Fitting a minibinder to a DUF2795 domain-containing protein from Pseudonocardia

This site poses a problem of mixed chemistry. Its largely helical surface sets tryptophan and tyrosine rings beside aspartates and arginines, and covering rings calls for different side chains from pairing charges.

The target, a DUF2795 domain-containing protein from Pseudonocardia sp., has this sequence: MDQLTHVLAGMPYPAAFWQVIAWADYNGVDSQLREIMRKLPAKTYLSLRDVAVSLERCQLPPNSGNGSAGRPPRPA

The 86-residue helical binder starts as: SAEDEARAAAMSLEELEREVRRLLRRLERARPRTPRNKENAREYRTETRKLLATVDTMSPETARQQLSFIYLPVTKTLRDVEAANA

Folding the sequences together gives this model.
Amino acid sequence: MDQLTHVLAGMPYPAAFWQVIAWADYNGVDSQLREIMRKLPAKTYLSLRDVAVSLERCQLPPNSGNGSAGRPPRPA
Amino acid sequence: SAEDEARAAAMSLEELEREVRRLLRRLERARPRTPRNKENAREYRTETRKLLATVDTMSPETARQQLSFIYLPVTKTLRDVEAANA
Repeated sequence: MDQLTHVLAGMPYPAAFWQVIAWADYNGVDSQLREIMRKLPAKTYLSLRDVAVSLERCQLPPNSGNGSAGRPPRPA
Repeated sequence: SAEDEARAAAMSLEELEREVRRLLRRLERARPRTPRNKENAREYRTETRKLLATVDTMSPETARQQLSFIYLPVTKTLRDVEAANA
């Protein structure tokens, strides 16, 4: 996403979860995006694409297209 | 900010490391009042200590990136904490 590219501009990789959040805070990430980013898995990120893909998976419904009862969540 | 980035870029690696150590001491004395600032200060203290313990094992390029990576958000957090306490 364009906002993600802006808030993580210039960040060196590999980057731990805390570094991703710290860099976004430094670049003035808004509260909504920050909350979404706080849901990223606690892992080491190898590139902006890695963060973006992980973030998109965090925004998917727990069962990827059906959030209703009776369906298991999909793994990220 | 651009000003913080310019300041970091103007420092030698040795100066940047010294400044990060100075900021760590300020972080240890800080009295954050909001949940976000408390969380950030705690995490930044932990991670800055770890970085400084290993920085000598890094290439100069990596060390500069990592020190700047800490310097920039720590400086902003300290300004936010100090402004809230003023």

Every structure and change in binding here is a computed prediction, with nothing measured at the bench. Each design makes one substitution in the parent sequence, meaning the best sequence so far. At the outset, the binder cannot be placed on the target with confidence.

What Gln66→Glu produces, in the binder's fourth helix, is weaker predicted binding. An amide becomes a negative charge, but neither version docks reliably, so no contact can explain the decline.

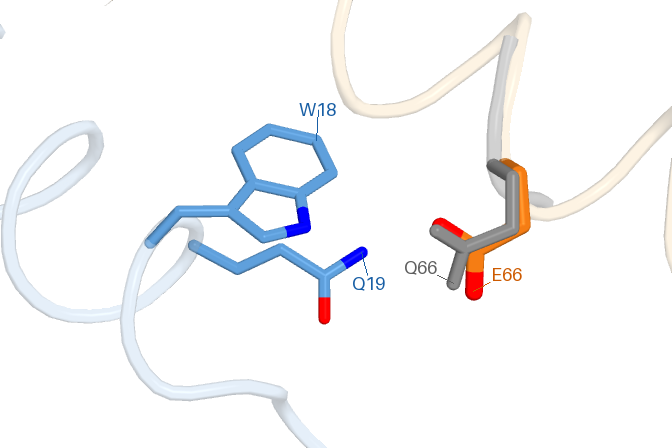
Gln66→Glu near target Trp18 and Gln19, with the old binder laid onto the new pose, the old side chain gray, the new one orange and target residues blue. Dashes in these pictures mark polar contacts in a single prediction; the text follows the consensus of the predictions, so the two can differ.

Swap in Glu61→Ala, also in helix 4, and the binder is predicted to bind much like the parent sequence. Ala61 has no consistent contact with the target, which may be why losing the charge matters little. The starting sequence stays.

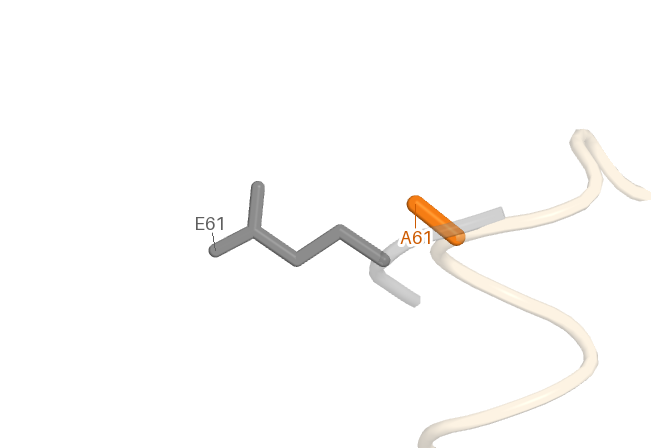
Glu61→Ala, with no target residue close enough to draw.

Once Glu39→Asp is made in helix 3, the modelled grip is about as tight as before. The acid is one carbon shorter, but with both placements uncertain, this says little about the ideal length. It is not kept.

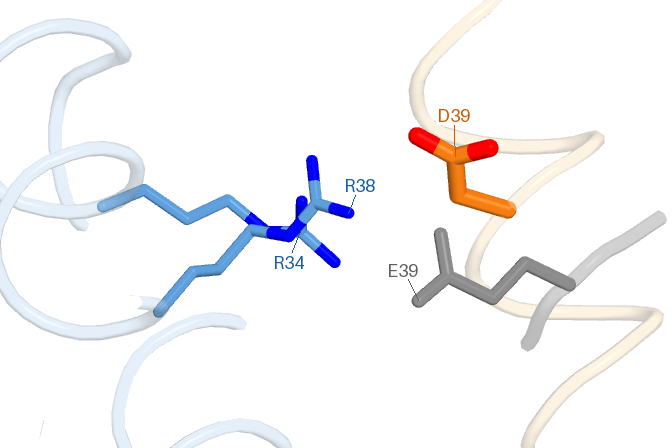
Glu39→Asp with target Arg34 and Arg38.

Glu47→Gln, in helix 3, renders the binder more potent in the prediction. The binder now has a credible pose, with Gln47 lying against the target's Trp18 and hydrogen bonding to it. A neutral amide probably sits more comfortably beside the indole than a carboxylate, which is costly to strip of water. This design becomes the parent sequence.

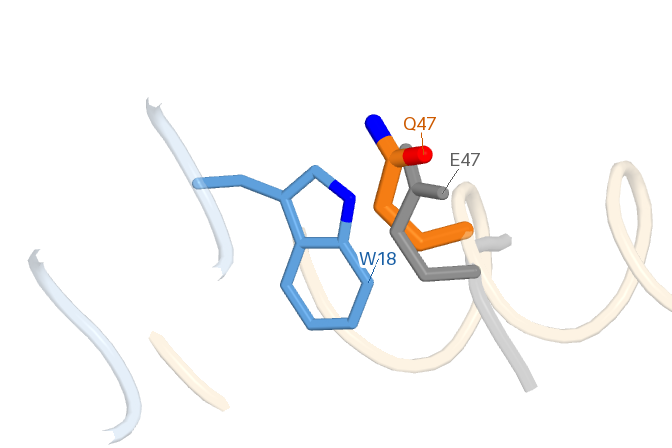
Glu47→Gln with target Trp18.

What Glu39→Val produces is far weaker predicted binding. In the parent sequence, Glu39 forms salt bridges with the target's Arg34 and Arg38. Valine can make neither, and the pose becomes uncertain. Unlike the earlier aspartate, it removes the charge, which seems to be what this position supplies.

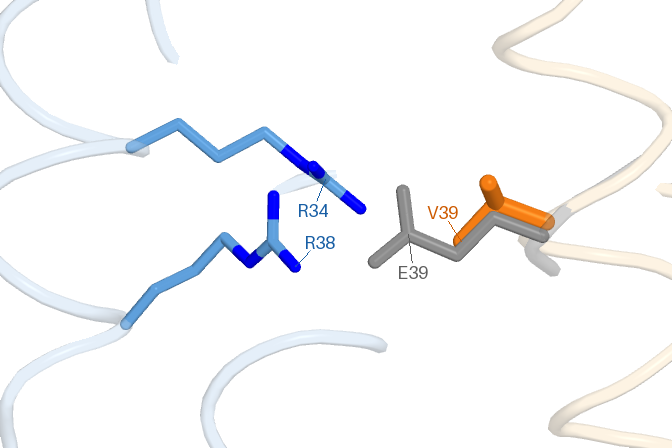
Glu39→Val, laid onto the earlier design's pose, with target Arg34 and Arg38.

Swap in Gln66→Met and the binder ends up much weaker in the model. Gln66 only grazes the target's Gln19, yet methionine leaves no reliable placement. A polar group may be preferred here, though so slight a contact hardly explains the size of the loss.

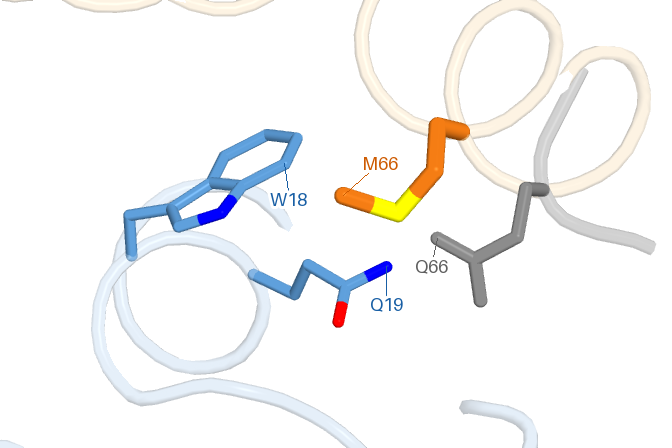
Gln66→Met with target Trp18 and Gln19.

Once Gln66→Glu is made, now alongside Gln47, the binder is predicted to grip more tightly than the parent sequence. Glu66 still just brushes the target's Gln19, while elsewhere the binder's Asp4 gains a hydrogen bond and packing with target Tyr26. The benefit may therefore be indirect. A substitution that hurt the starting sequence helps in this background, and it is carried forward.

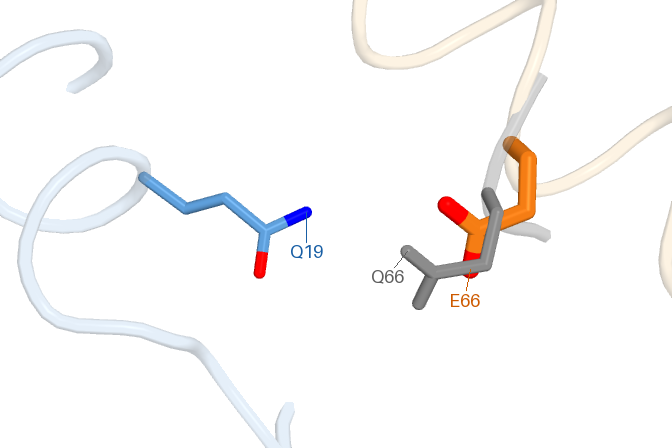
Gln66→Glu with target Gln19.

Glu43→Ile, in helix 3, renders the binder far less potent by prediction. Glu43 rests against the target's Trp18, and with isoleucine the docking is no longer dependable. A hydrophobic residue looks attractive beside a ring, but branching close to the backbone may spoil a fit that the flexible glutamate allows.

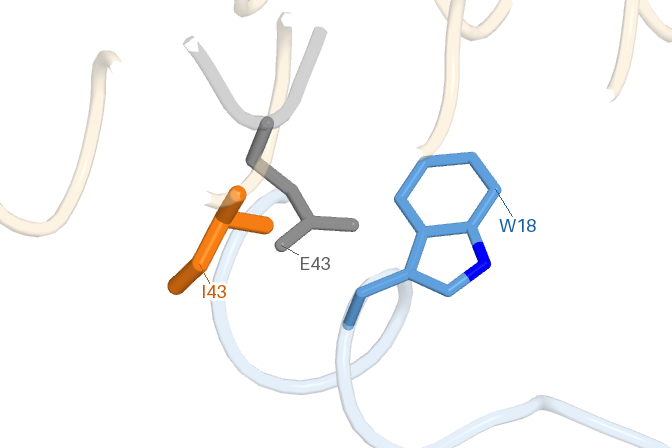
Glu43→Ile with target Trp18.

What Asn40→Tyr produces is a large fall in predicted binding. Asn40, in helix 3, hydrogen bonds to the target's Asp25 and Arg34, since its amide can both donate and accept. Tyrosine gives no clear pose, probably because it is too large and holds its polar group too far out.

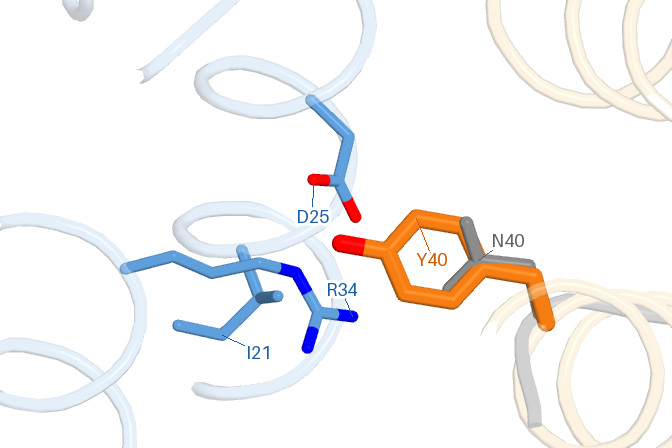
Asn40→Tyr, laid onto the earlier design's pose, with target Ile21, Asp25 and Arg34.

Swap in Tyr44→Lys and the modelled binder ends up far weaker. Tyr44, one turn further along, covers the target's Trp18 and Ala22, whereas the lysine variant has no trustworthy placement. A thin, charged chain presumably cannot replace a broad ring on this nonpolar patch.

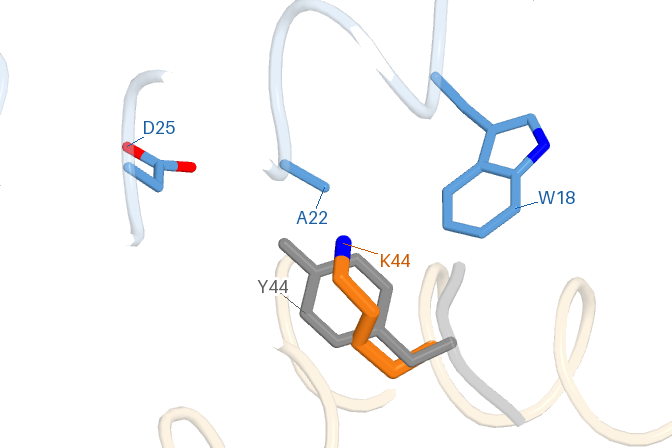
Tyr44→Lys, laid onto the earlier design's pose, with target Trp18, Ala22 and Asp25.

Once Phe69→Lys is made, the predicted grip is far looser. From helix 4, Phe69 nestles among the target's Pro12, Trp18, Gln19 and Trp23. Lysine would remove that aromatic packing and put a charge in mostly nonpolar surroundings, a likely reason that the model can no longer settle the binder.

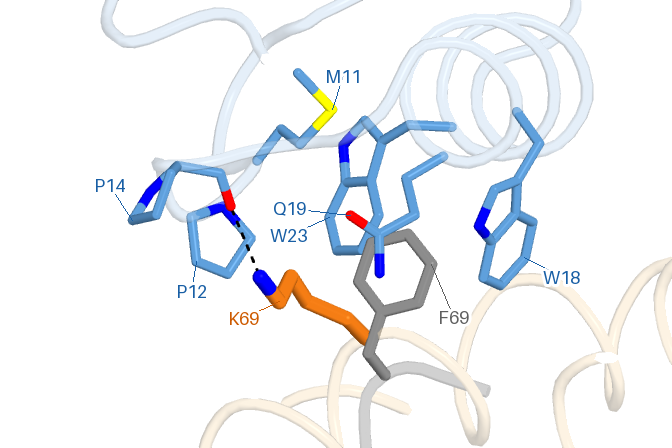
Phe69→Lys with target Met11, Pro12, Pro14, Trp18, Gln19 and Trp23.

Arg36→Phe renders the binder much less potent in the model. Arg36, in helix 3, forms a salt bridge with the target's Asp25 and lies against its Arg34 despite their like charges. Phenylalanine leaves the pose in doubt, suggesting that the salt bridge is worth more than relief from that repulsion.

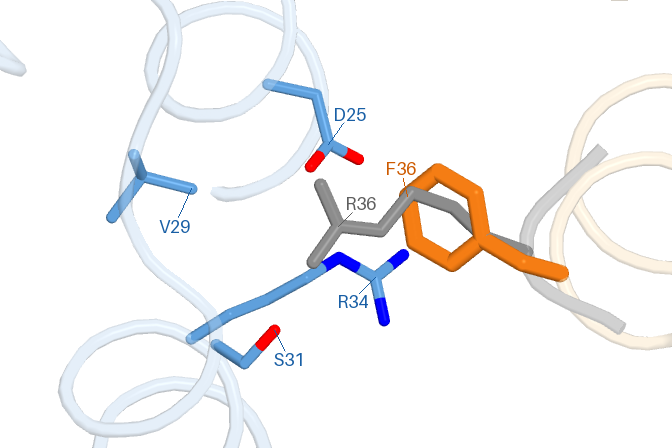
Arg36→Phe, laid onto the earlier design's pose, with target Asp25, Val29, Ser31 and Arg34.

What Leu72→Val produces is much weaker computed binding. Leu72 reaches from helix 4 to the target's Trp23 and Tyr26, and the valine variant cannot be placed securely. Valine is also hydrophobic, but it is probably too short to meet both rings, and it favors helices less.

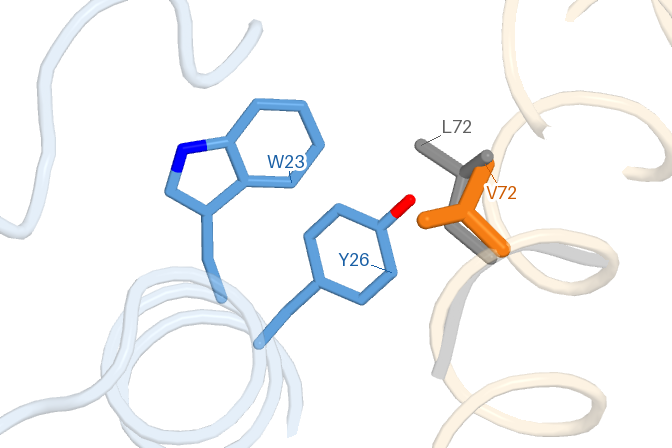
Leu72→Val, laid onto the earlier design's pose, with target Trp23 and Tyr26.

Swap in Pro73→Val and the binder ends up far stronger in the prediction. Both residues touch the target's Ala22, but valine restores a backbone NH within helix 4, which may let the helix seat better. The binder's Gln65 now meets target Pro12, its Glu66 hydrogen bonds to target Gln19, and its Glu5 hydrogen bonds to target Tyr26 as Asp4 lets go. This becomes the parent sequence.

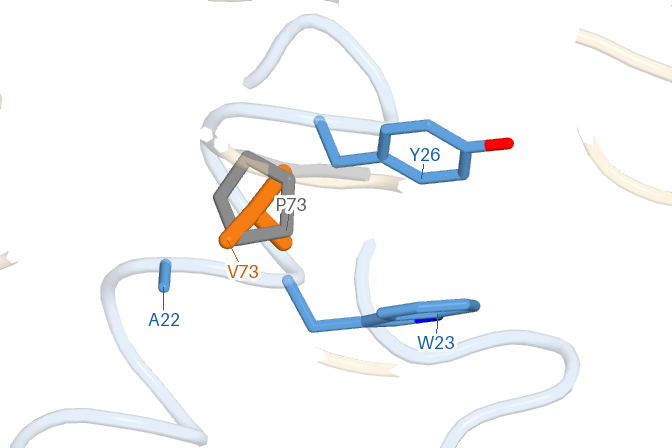
Pro73→Val with target Ala22, Trp23 and Tyr26.

Once Lys76→Tyr is made, the binder is expected to grip far more loosely. Lys76, in helix 4, lies along the target's Tyr26, and its replacement yields no convincing pose. Two tyrosines might stack in principle, but a rigid ring perhaps cannot fit where the flexible lysine does.

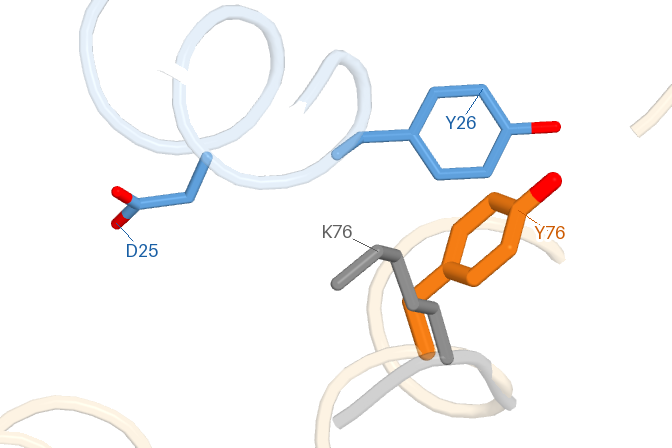
Lys76→Tyr, laid onto the earlier design's pose, with target Asp25 and Tyr26.

Ile70→Phe, in helix 4, renders the binder less potent as modelled. Either side chain contacts the target's Trp18. The binder's Val73 gains contact with target Trp23, but its Glu39 loses the salt bridge to target Arg34, so the larger ring may shift the binder at the expense of the charged patch.

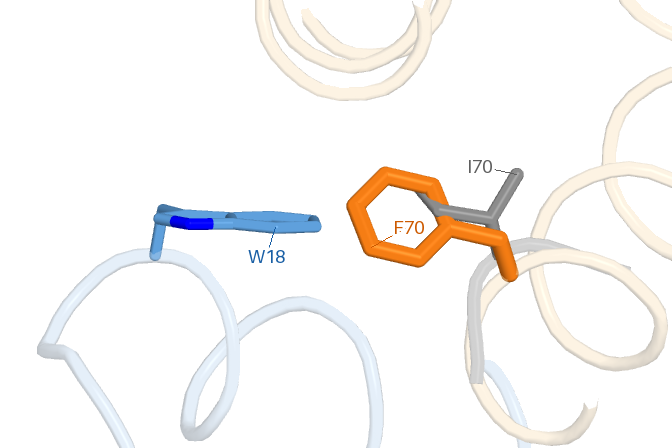
Ile70→Phe with target Trp18.

What Phe69→His produces is weaker predicted binding. Histidine keeps contact with the target's Trp18, Gln19 and Trp23 and adds a hydrogen bond to the Gln19 backbone, but gives up Pro12 and Ala22, both of which Phe69 reaches in this parent sequence. Taken with lysine, this suggests that a ring preserves the pose and a larger, nonpolar ring fills the space best.

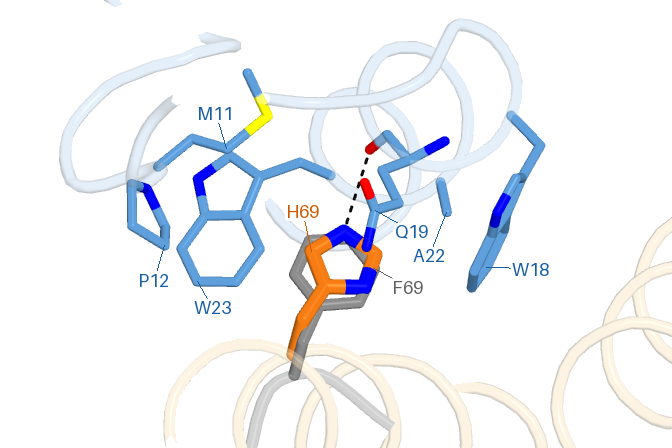
Phe69→His with target Met11, Pro12, Trp18, Gln19, Ala22 and Trp23.

Swap in Asn40→His and predicted binding stays about level with the parent sequence. His40 hydrogen bonds to the target's Asp25 and presses against it, but the bond to Arg34 goes. The binder's Glu5, Glu39 and Val73 also lose their contacts with target Tyr26, Arg38 and Ala22, respectively, without evident cost. A compact polar ring seems tolerable where tyrosine is not, but Asn40 is retained.

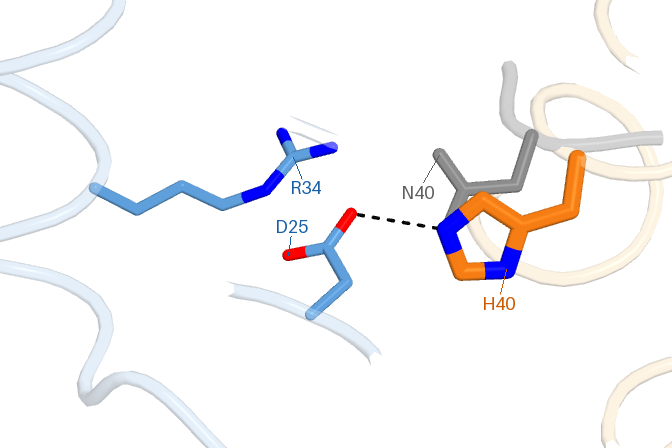
Asn40→His with target Asp25 and Arg34.

The best design overall carries Glu47→Gln, Gln66→Glu and Pro73→Val. It is predicted to bind far better than the start, with a confidently modelled interface.

Its sequence is: SAEDEARAAAMSLEELEREVRRLLRRLERARPRTPRNKENAREYRTQTRKLLATVDTMSPETARQELSFIYLVVTKTLRDVEAANA

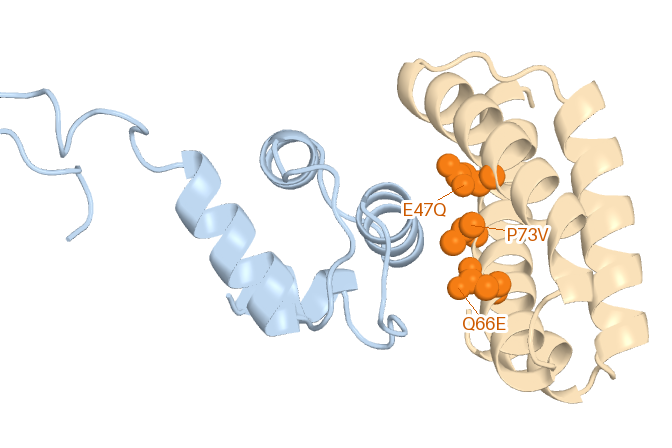
The final complex, with the target pale blue, the binder pale orange and the side chains that differ from the start as orange spheres.

The predictions favor a binder whose third and fourth helices cover the target's aromatic patch closely. On the binder, that means a nonpolar ring at 69, tyrosine at 44 and the reach of leucine at 72, with isoleucine preferred to phenylalanine at 70 and valine to proline at 73. Around the edges, they favor flexible polar side chains: Glu43 and the neutral Gln47 against target Trp18, Lys76 along target Tyr26 and, once Gln47 is present, Glu66 by target Gln19.

At the charged patch, they favor the binder's Arg36 opposite target Asp25, its Glu39 opposite target Arg34 and Arg38, and a compact hydrogen-bonding residue, asparagine or histidine, at 40. They argue against lysine in place of the binder's interface rings, shortening its Leu72, and trading its polar contacts for hydrophobic or bulky side chains, even next to an aromatic residue of the target.